The binder covered a patch of the Cyclophilin TM1367-like domain-containing protein from Chloroflexota where two tryptophans and a tyrosine on strands meet loops carrying both hydrophobic and charged side chains. All structures and outcomes here came from computational prediction and assessment of the interface, not from measurement.

Target sequence: MKEIIFDFGDFIIDAELNESPTSQALYDQLPIDGVSQIWGDEIYFSTSISMENDEWAKETVELGDIAFWPPGSAICLFFGETPISAPGEIRPASPTNIMGKINGDLDKLKSVSGGAEVKVKKK

Starting design, a 64-residue minibinder: EEWKKEFYDRFTPPNFSEFFEVTKKKNPGKSVEEVLEILLSKAKEFLEKSKDISAEAMKKFLSQ

In silico complex, binder last:
């Protein structure tokens, strides 16, 4: 298992990557700096990673999923419903490649503001 | 699809939320999946026909 952290300055969040091609590409490019954007209970930030949807892509995701959104080349952290989610689902704007799971307190992510810096590092 | 890449390169998730709500109001009683299908169909048409590719123009297009 490849372990990473998301460092928001005020706190860090641990995560585990799955074995997908997108996760491997992400891991090989760490560390990555990003600028957080907020969309409902989702934080996303652009990267220089260029990947199409892989076999791990899903139209809806699970609470605590880490995913990659190809159109924005973005890493996404899902901690609740997005603005287009039906009740009980978590729906990104388009299919995202599931990369792993957050191993931390998701409530801390609710405090992140748009524009907040985030650093992604190998643990 | 190539047009989806252009669409998502030009419009942010907040823009997409606005587009979704306009589409939903025009199509009462539809499921989220049905509304998304309609929105994406309209988005493709918009990119093919429109000279002004702004969020405001897209919202107007969806309102018709």
């Amino acid at each position: 298992m490849k372990e990473i952290i998301f460092d928001f300055g005020d706190f860090i969040i641990d995560a585990e990557l799955n074995e997908s091609p997108t996760s491997q590409a992400l891991y090989d490019q760490l560390p990555i700096d990003g600028v957080s954007q907020i969309w409902g209970d989702e934080i996303y930030f652009s990267t220089s990673i260029s990947m199409e949807n892989d076999e791990w892509a899903k139209e809806t995701v699970e609470l605590g999923d880490i995913a990659f959104w190809p159109p924005g080349s973005a890493i996404c952290l899902f901690f609740g419903e997005t603005p287009i989610s039906a009740p009980g689902e978590i729906r990104p704007a388009s299919p995202t490649n599931i990369m792993g799971k957050i191993n931390g307190d998701l409530d801390k992510l609710k405090s992140v503001s748009g524009g907040a810096e985030v650093k992604v590092k190998k643990k | 699809e190539e047009w989806k890449k252009e669409f998502y390169d030009r419009f942010t998730p907040p823009n997409f939320s606005e587009f979704f709500e306009v589409t939903k109001k025009k199509n009462p009683g539809k499921s989220v999946e049905e509304v998304l299908e309609i929105l994406l169909s309209k988005a493709k048409e918009f990119l093919e026909k429109s000279k002004d590719i702004s969020a405001e123009a897209m919202k107007k297009f969806l309102s018709q």

At the start, binder Tyr8 in helix 1 lay against target Trp69, Pro71 and Ser94. Helix 2 covered target Trp39 and Ile84, while binder Val32, Glu33 and Leu36 in helix 3 gathered around target Arg91. Each mutation was made in the current lead, initially this design, and compared with it.

## Round 1: Tyr8Asn

Tyr8Asn was predicted to bind more weakly, so the starting design stayed. Besides its ring packing, the tyrosine had formed a hydrogen bond to the backbone of target Ala93. The variant could not be placed reliably, perhaps because asparagine is too short and polar to cover that surface.

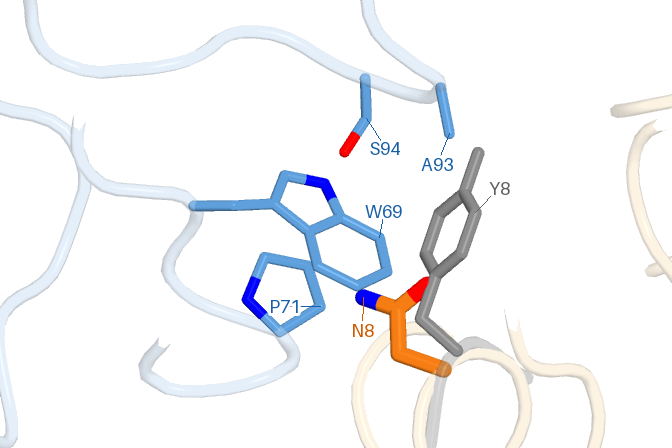
Tyr8Asn laid onto the earlier pose, with the old side chain in gray, the new one in orange and target Trp69, Pro71, Ala93 and Ser94 in blue. Here and below, any dashes link polar atoms that lie close in one sampled model; the discussion ignores those that don't recur across predictions.

## Round 2: Leu36Arg

With Leu36Arg, the design was predicted to bind far more tightly and became the current lead. Leucine had simply rested against target Arg91. Arginine kept that contact, packed against target Ile84, hydrogen-bonded to its backbone and formed a salt bridge with target Glu89.

These gains apparently outweighed having a positive charge close to that of Arg91. Elsewhere, binder Tyr8 lost its hydrogen bond, and binder Phe16 traded packing on target Ile84 for Trp69.

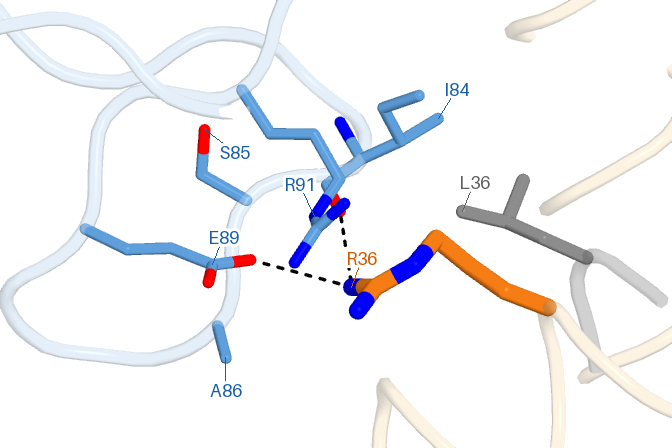
Leu36Arg beside target Ile84, Glu89 and Arg91.

## Round 3: Arg36Ile

The Arg36Ile variant was predicted to bind more weakly and was dropped. Isoleucine only grazed target Ile84 and Arg91, with neither the hydrogen bond nor the salt bridge. Binder Pro14 and Phe16 regained packing on target Trp39 and Ile84, respectively, and binder Glu33 paired with target Arg91, but this evidently did not compensate.

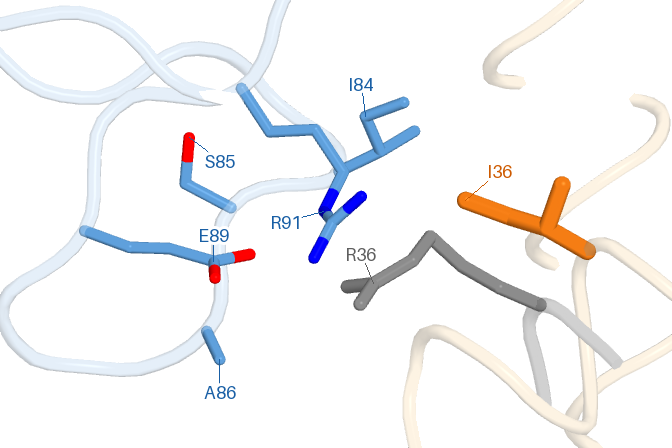
Arg36Ile with target Ile84, Glu89 and Arg91.

## Round 4: Pro13Val

Pro13Val gave a design predicted to bind far more weakly. In helix 2, proline had nestled against target Trp39, Tyr44 and Trp69, with a backbone hydrogen bond to Trp39. No dependable binding arrangement emerged for valine, suggesting that proline's compact, rigid ring suited this aromatic cluster.

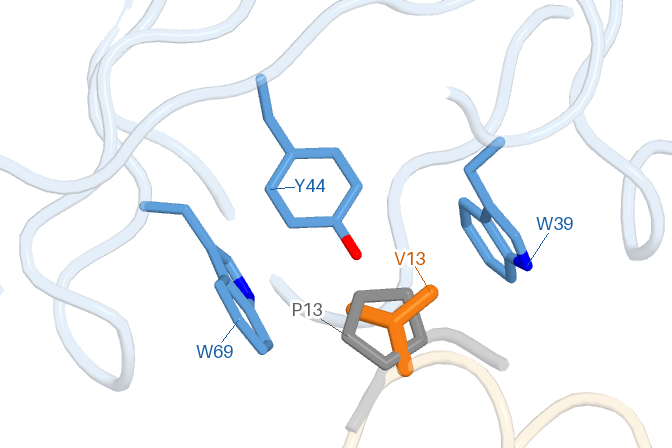
Pro13Val among target Trp39, Tyr44 and Trp69.

## Round 5: Pro13Tyr

Pro13Tyr was also predicted to bind much more weakly, and proline stayed. Tyrosine preserved proline's contacts, added packing against target Glu42 and Ala93, and hydrogen-bonded to Glu42. The contacts did not explain the loss, though both replacements at this position would fit a need for proline's shape or backbone constraint.

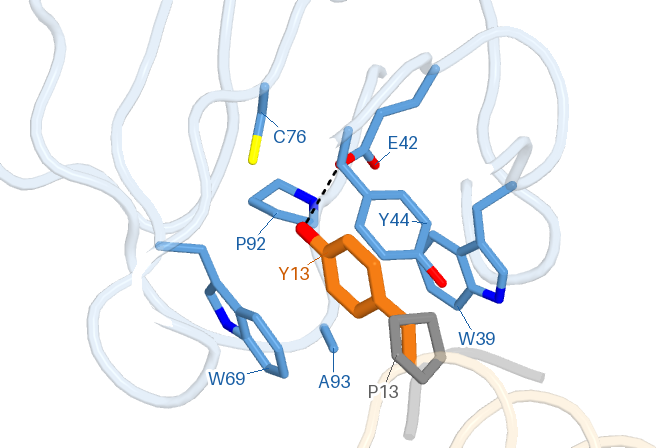
Pro13Tyr with target Trp39, Glu42, Tyr44, Trp69 and Ala93.

## Round 6: Tyr8Asn

Tyr8Asn, now made alongside binder Arg36, was again predicted to bind more weakly. Tyrosine had leaned on target Pro71 and Ser94, whereas the variant sat in a different pose, with asparagine just brushing target Gln37. The ring may therefore have helped to orient the binder.

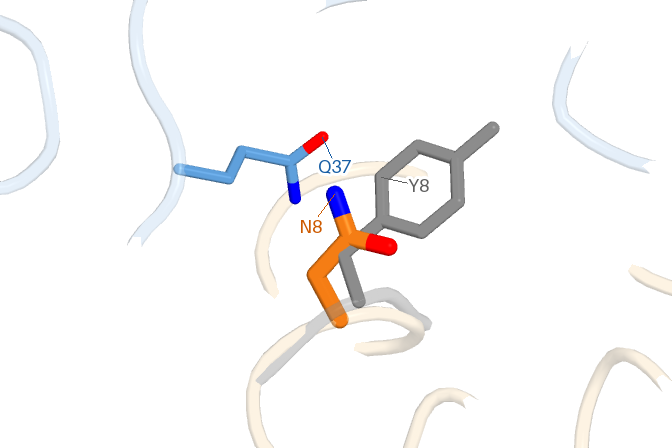
Tyr8Asn near target Gln37, with the old binder laid onto the new pose.

## Round 7: Arg36Ala

After Arg36Ala, the binder was predicted to bind far more weakly. A methyl group cannot reproduce arginine's bonds to target Glu89 and the Ile84 backbone, and the variant's position on the target was uncertain.

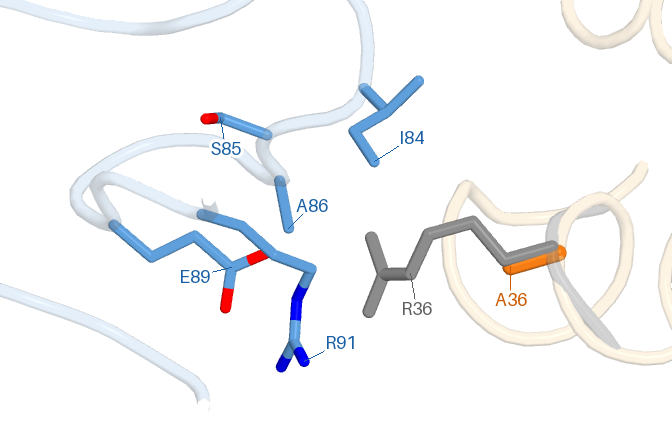
Arg36Ala laid onto the earlier pose, beside target Ile84, Glu89 and Arg91.

## Round 8: Arg36Trp

Arg36Trp was predicted to bind much more weakly than the current lead. No trustworthy complex was obtained. Tryptophan is large and can donate a hydrogen bond, but it is rigid and has no charge to offer target Glu89, so bulk seemed a poor substitute for arginine.

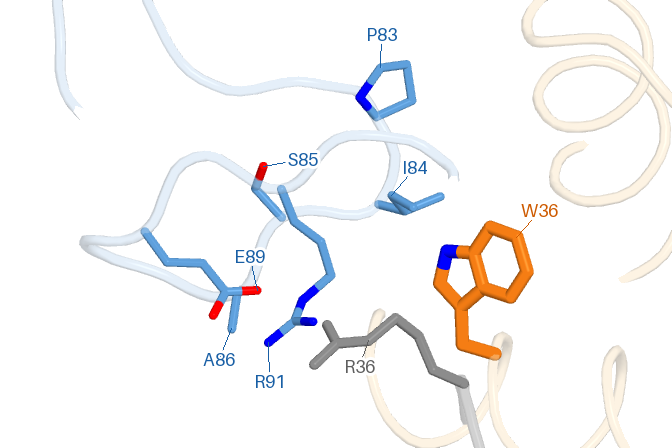
Arg36Trp with target Pro83, Ile84, Glu89 and Arg91.

## Round 9: Arg36Lys

The design carrying Arg36Lys was predicted to bind far more weakly. It kept the positive charge yet had no well-defined placement. Arginine's longer reach and flat guanidinium group may have let it engage target Glu89 and the Ile84 backbone together, which is harder for lysine's single amino group.

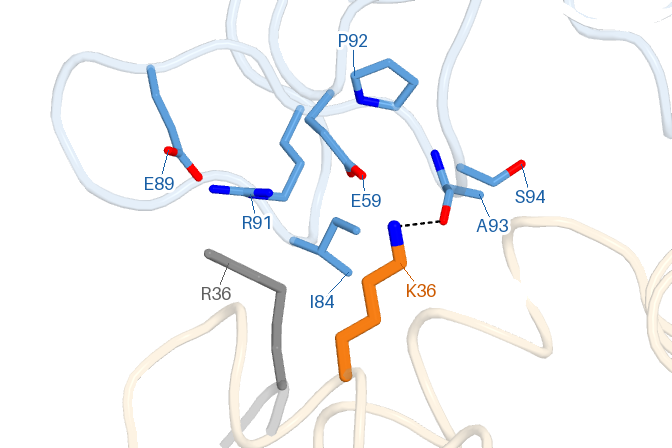
Arg36Lys with target residues including Ile84, Glu89 and Arg91.

## Round 10: Phe20Ile

With Phe20Ile in helix 2, the design was predicted to bind much more weakly. Both side chains packed against target Ile84, but binder Arg36 lost its own packing on that residue. The broad aromatic ring may have supported the fit of both helices around this target loop.

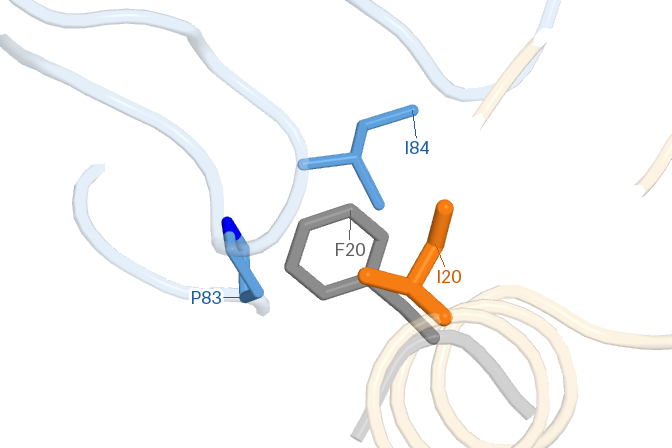
Phe20Ile next to target Pro83 and Ile84.

## Round 11: Arg36Val

Arg36Val was predicted to bind far more weakly, leaving the Leu36Arg design as the current lead. Short, nonpolar valine cannot supply the bonds to target Ile84 and Glu89, and its modelled pose was unreliable. Why the similar isoleucine had cost less was unclear.

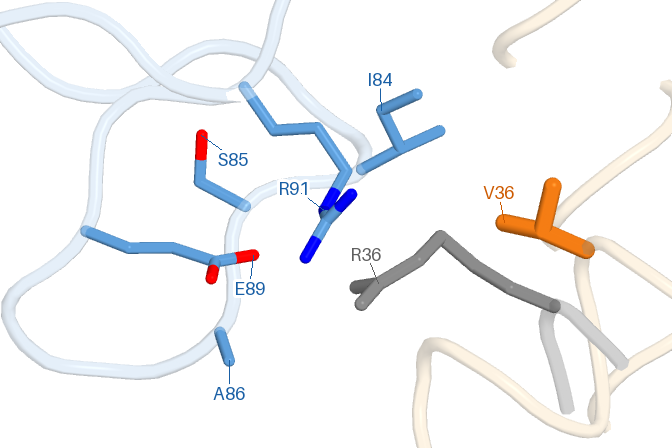
Arg36Val beside target Ile84, Glu89 and Arg91.

## Round 12: Asp9Lys

The Asp9Lys variant was predicted to bind more tightly and became the current lead, with binder Arg36 retained. This helix 1 position made only glancing contact with target Pro71 before and after. Reversing its charge may have altered the wider electrostatics, but the contacts offered no explanation.

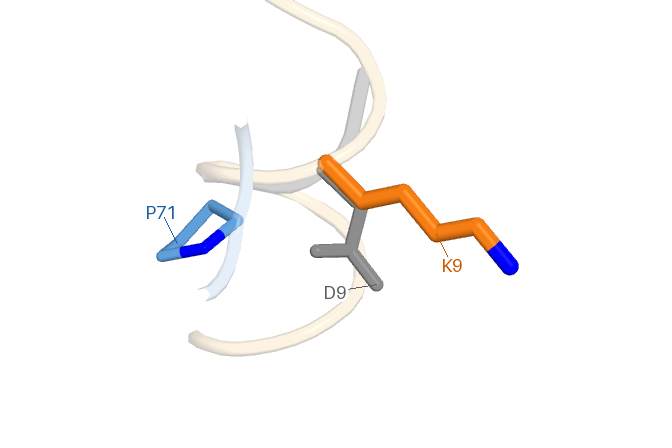
Asp9Lys near target Pro71.

## Round 13: Ser17Met

Ser17Met produced a binder predicted to bind far more weakly, and it was discarded. Serine in helix 2 had hydrogen-bonded to target Trp39. With methionine, no convincing pose was found, possibly because it lacks the hydroxyl or needs more room.

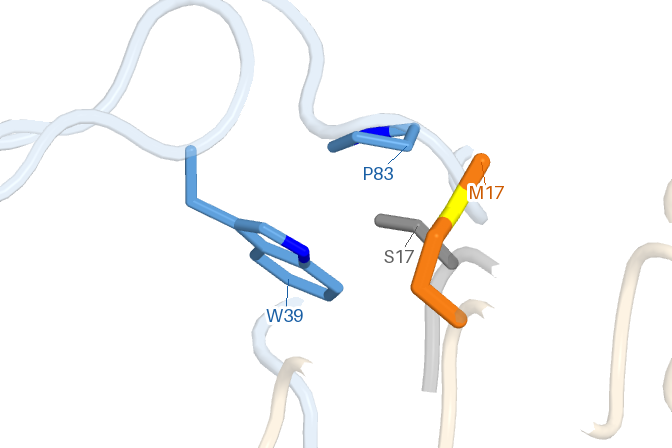
Ser17Met with target Trp39 and Pro83.

## Round 14: Arg36Ala

Arg36Ala, repeated with binder Lys9 present, was once more predicted to bind much more weakly. The complex again could not be modelled with confidence, so the gain at position 9 apparently did not replace arginine's hold on target Ile84 and Glu89.

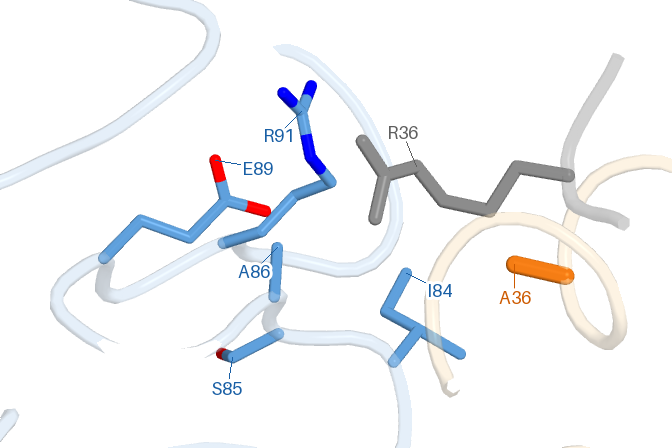
Arg36Ala with target Ile84, Glu89 and Arg91.

## Round 15: Tyr8Leu

With Tyr8Leu, the design was predicted to bind more weakly, and tyrosine was kept. Leucine packed against target Pro71 and Ser94 as tyrosine had, so the contact partners alone did not account for the difference. Together with the asparagine results, this suggested a preference for tyrosine's larger, flat side chain.

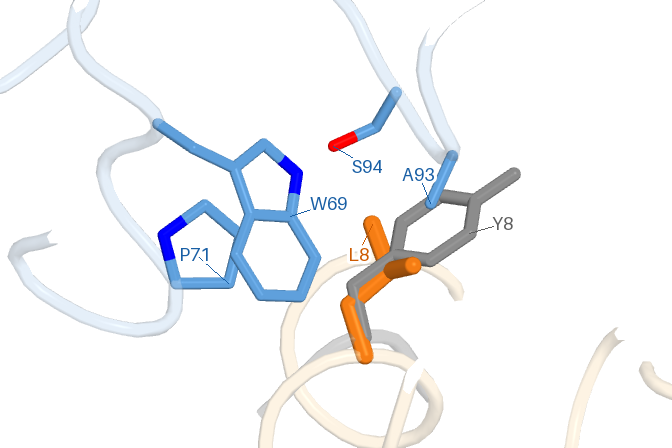
Tyr8Leu beside target Trp69, Pro71, Ala93 and Ser94.

## Round 16: Pro14Ile

Pro14Ile was predicted to bind far more weakly and was not carried forward. Proline had only skimmed target Trp39 and Tyr44, and isoleucine skimmed Trp39 alone. Binder Arg36 also lost its packing on target Ile84, hinting that this proline mattered by shaping helix 2 and the binder's overall fit.

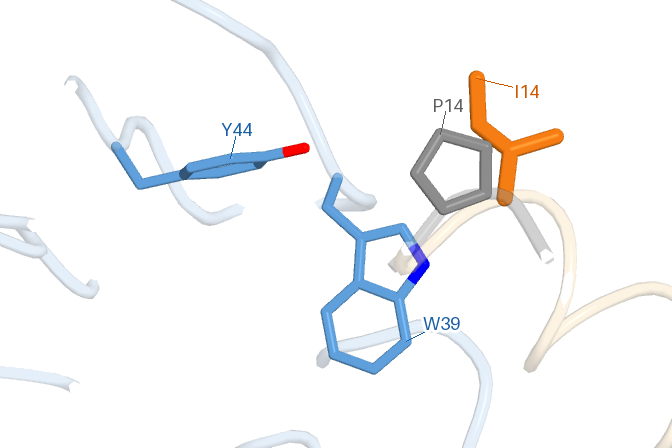
Pro14Ile near target Trp39 and Tyr44.

## Round 17: Phe16Ile

Phe16Ile gave a design predicted to bind more tightly, which became the current lead. Phenylalanine in helix 2 had packed against target Trp69 and Ala93, while isoleucine scarcely reached target Trp39. However, binder Tyr8 gained packing on target Trp69, and binder Ser17 on target Trp39 and Pro83. The smaller side chain may have let these neighbours settle closer.

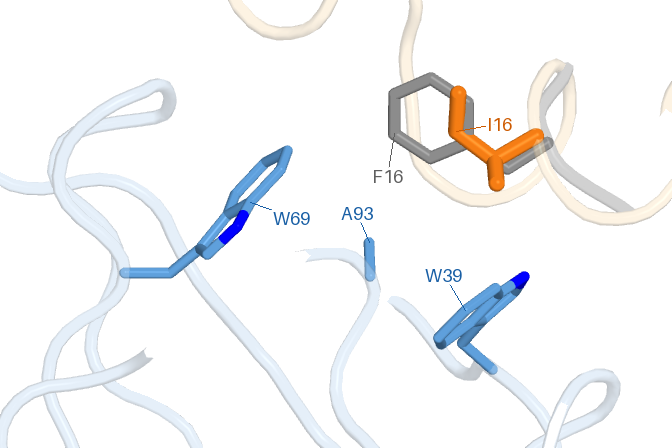
Phe16Ile with target Trp39, Trp69 and Ala93.

## The final design and the target's preferences

The best design carried Asp9Lys + Phe16Ile + Leu36Arg. It was predicted to bind far more tightly than the start, with a confidently modelled interface.

Final sequence: EEWKKEFYKRFTPPNISEFFEVTKKKNPGKSVEEVREILLSKAKEFLEKSKDISAEAMKKFLSQ

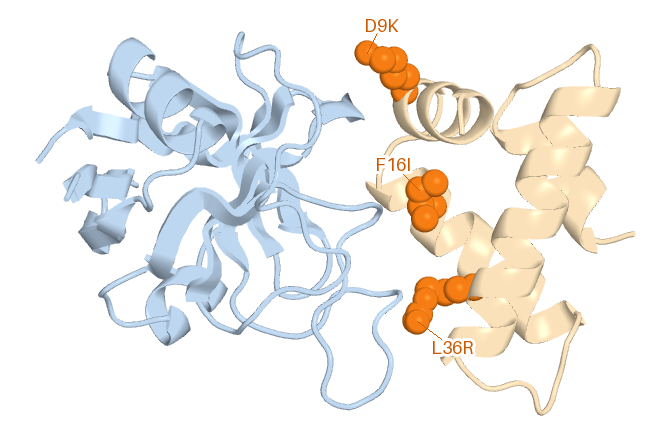
The whole final complex, with the target in pale blue, the binder in pale orange and the side chains that differ from the start as orange spheres.

At the target's loop, the predictions favored arginine at binder position 36, hydrogen-bonded to the backbone of target Ile84 and paired with Glu89. Aliphatic residues, tryptophan and even lysine all fared worse there. Binder position 20 did better with phenylalanine than isoleucine against target Ile84, and binder Val32, which was never varied, covered target Ala86.

On the aromatic surface, they favored binder Pro13 against target Trp39, Tyr44 and Trp69, a small hydrogen-bonding serine at binder position 17, and a tyrosine ring at binder position 8 over target Pro71 and Ser94. Binder positions with little direct contact in the final design also mattered, with lysine preferred at 9, proline at 14 and isoleucine at 16. By these predictions, a binder should avoid replacing either proline, shrinking the aromatic side chains at 8 and 20, putting a long nonpolar residue at 17, or relying on positive charge alone at 36.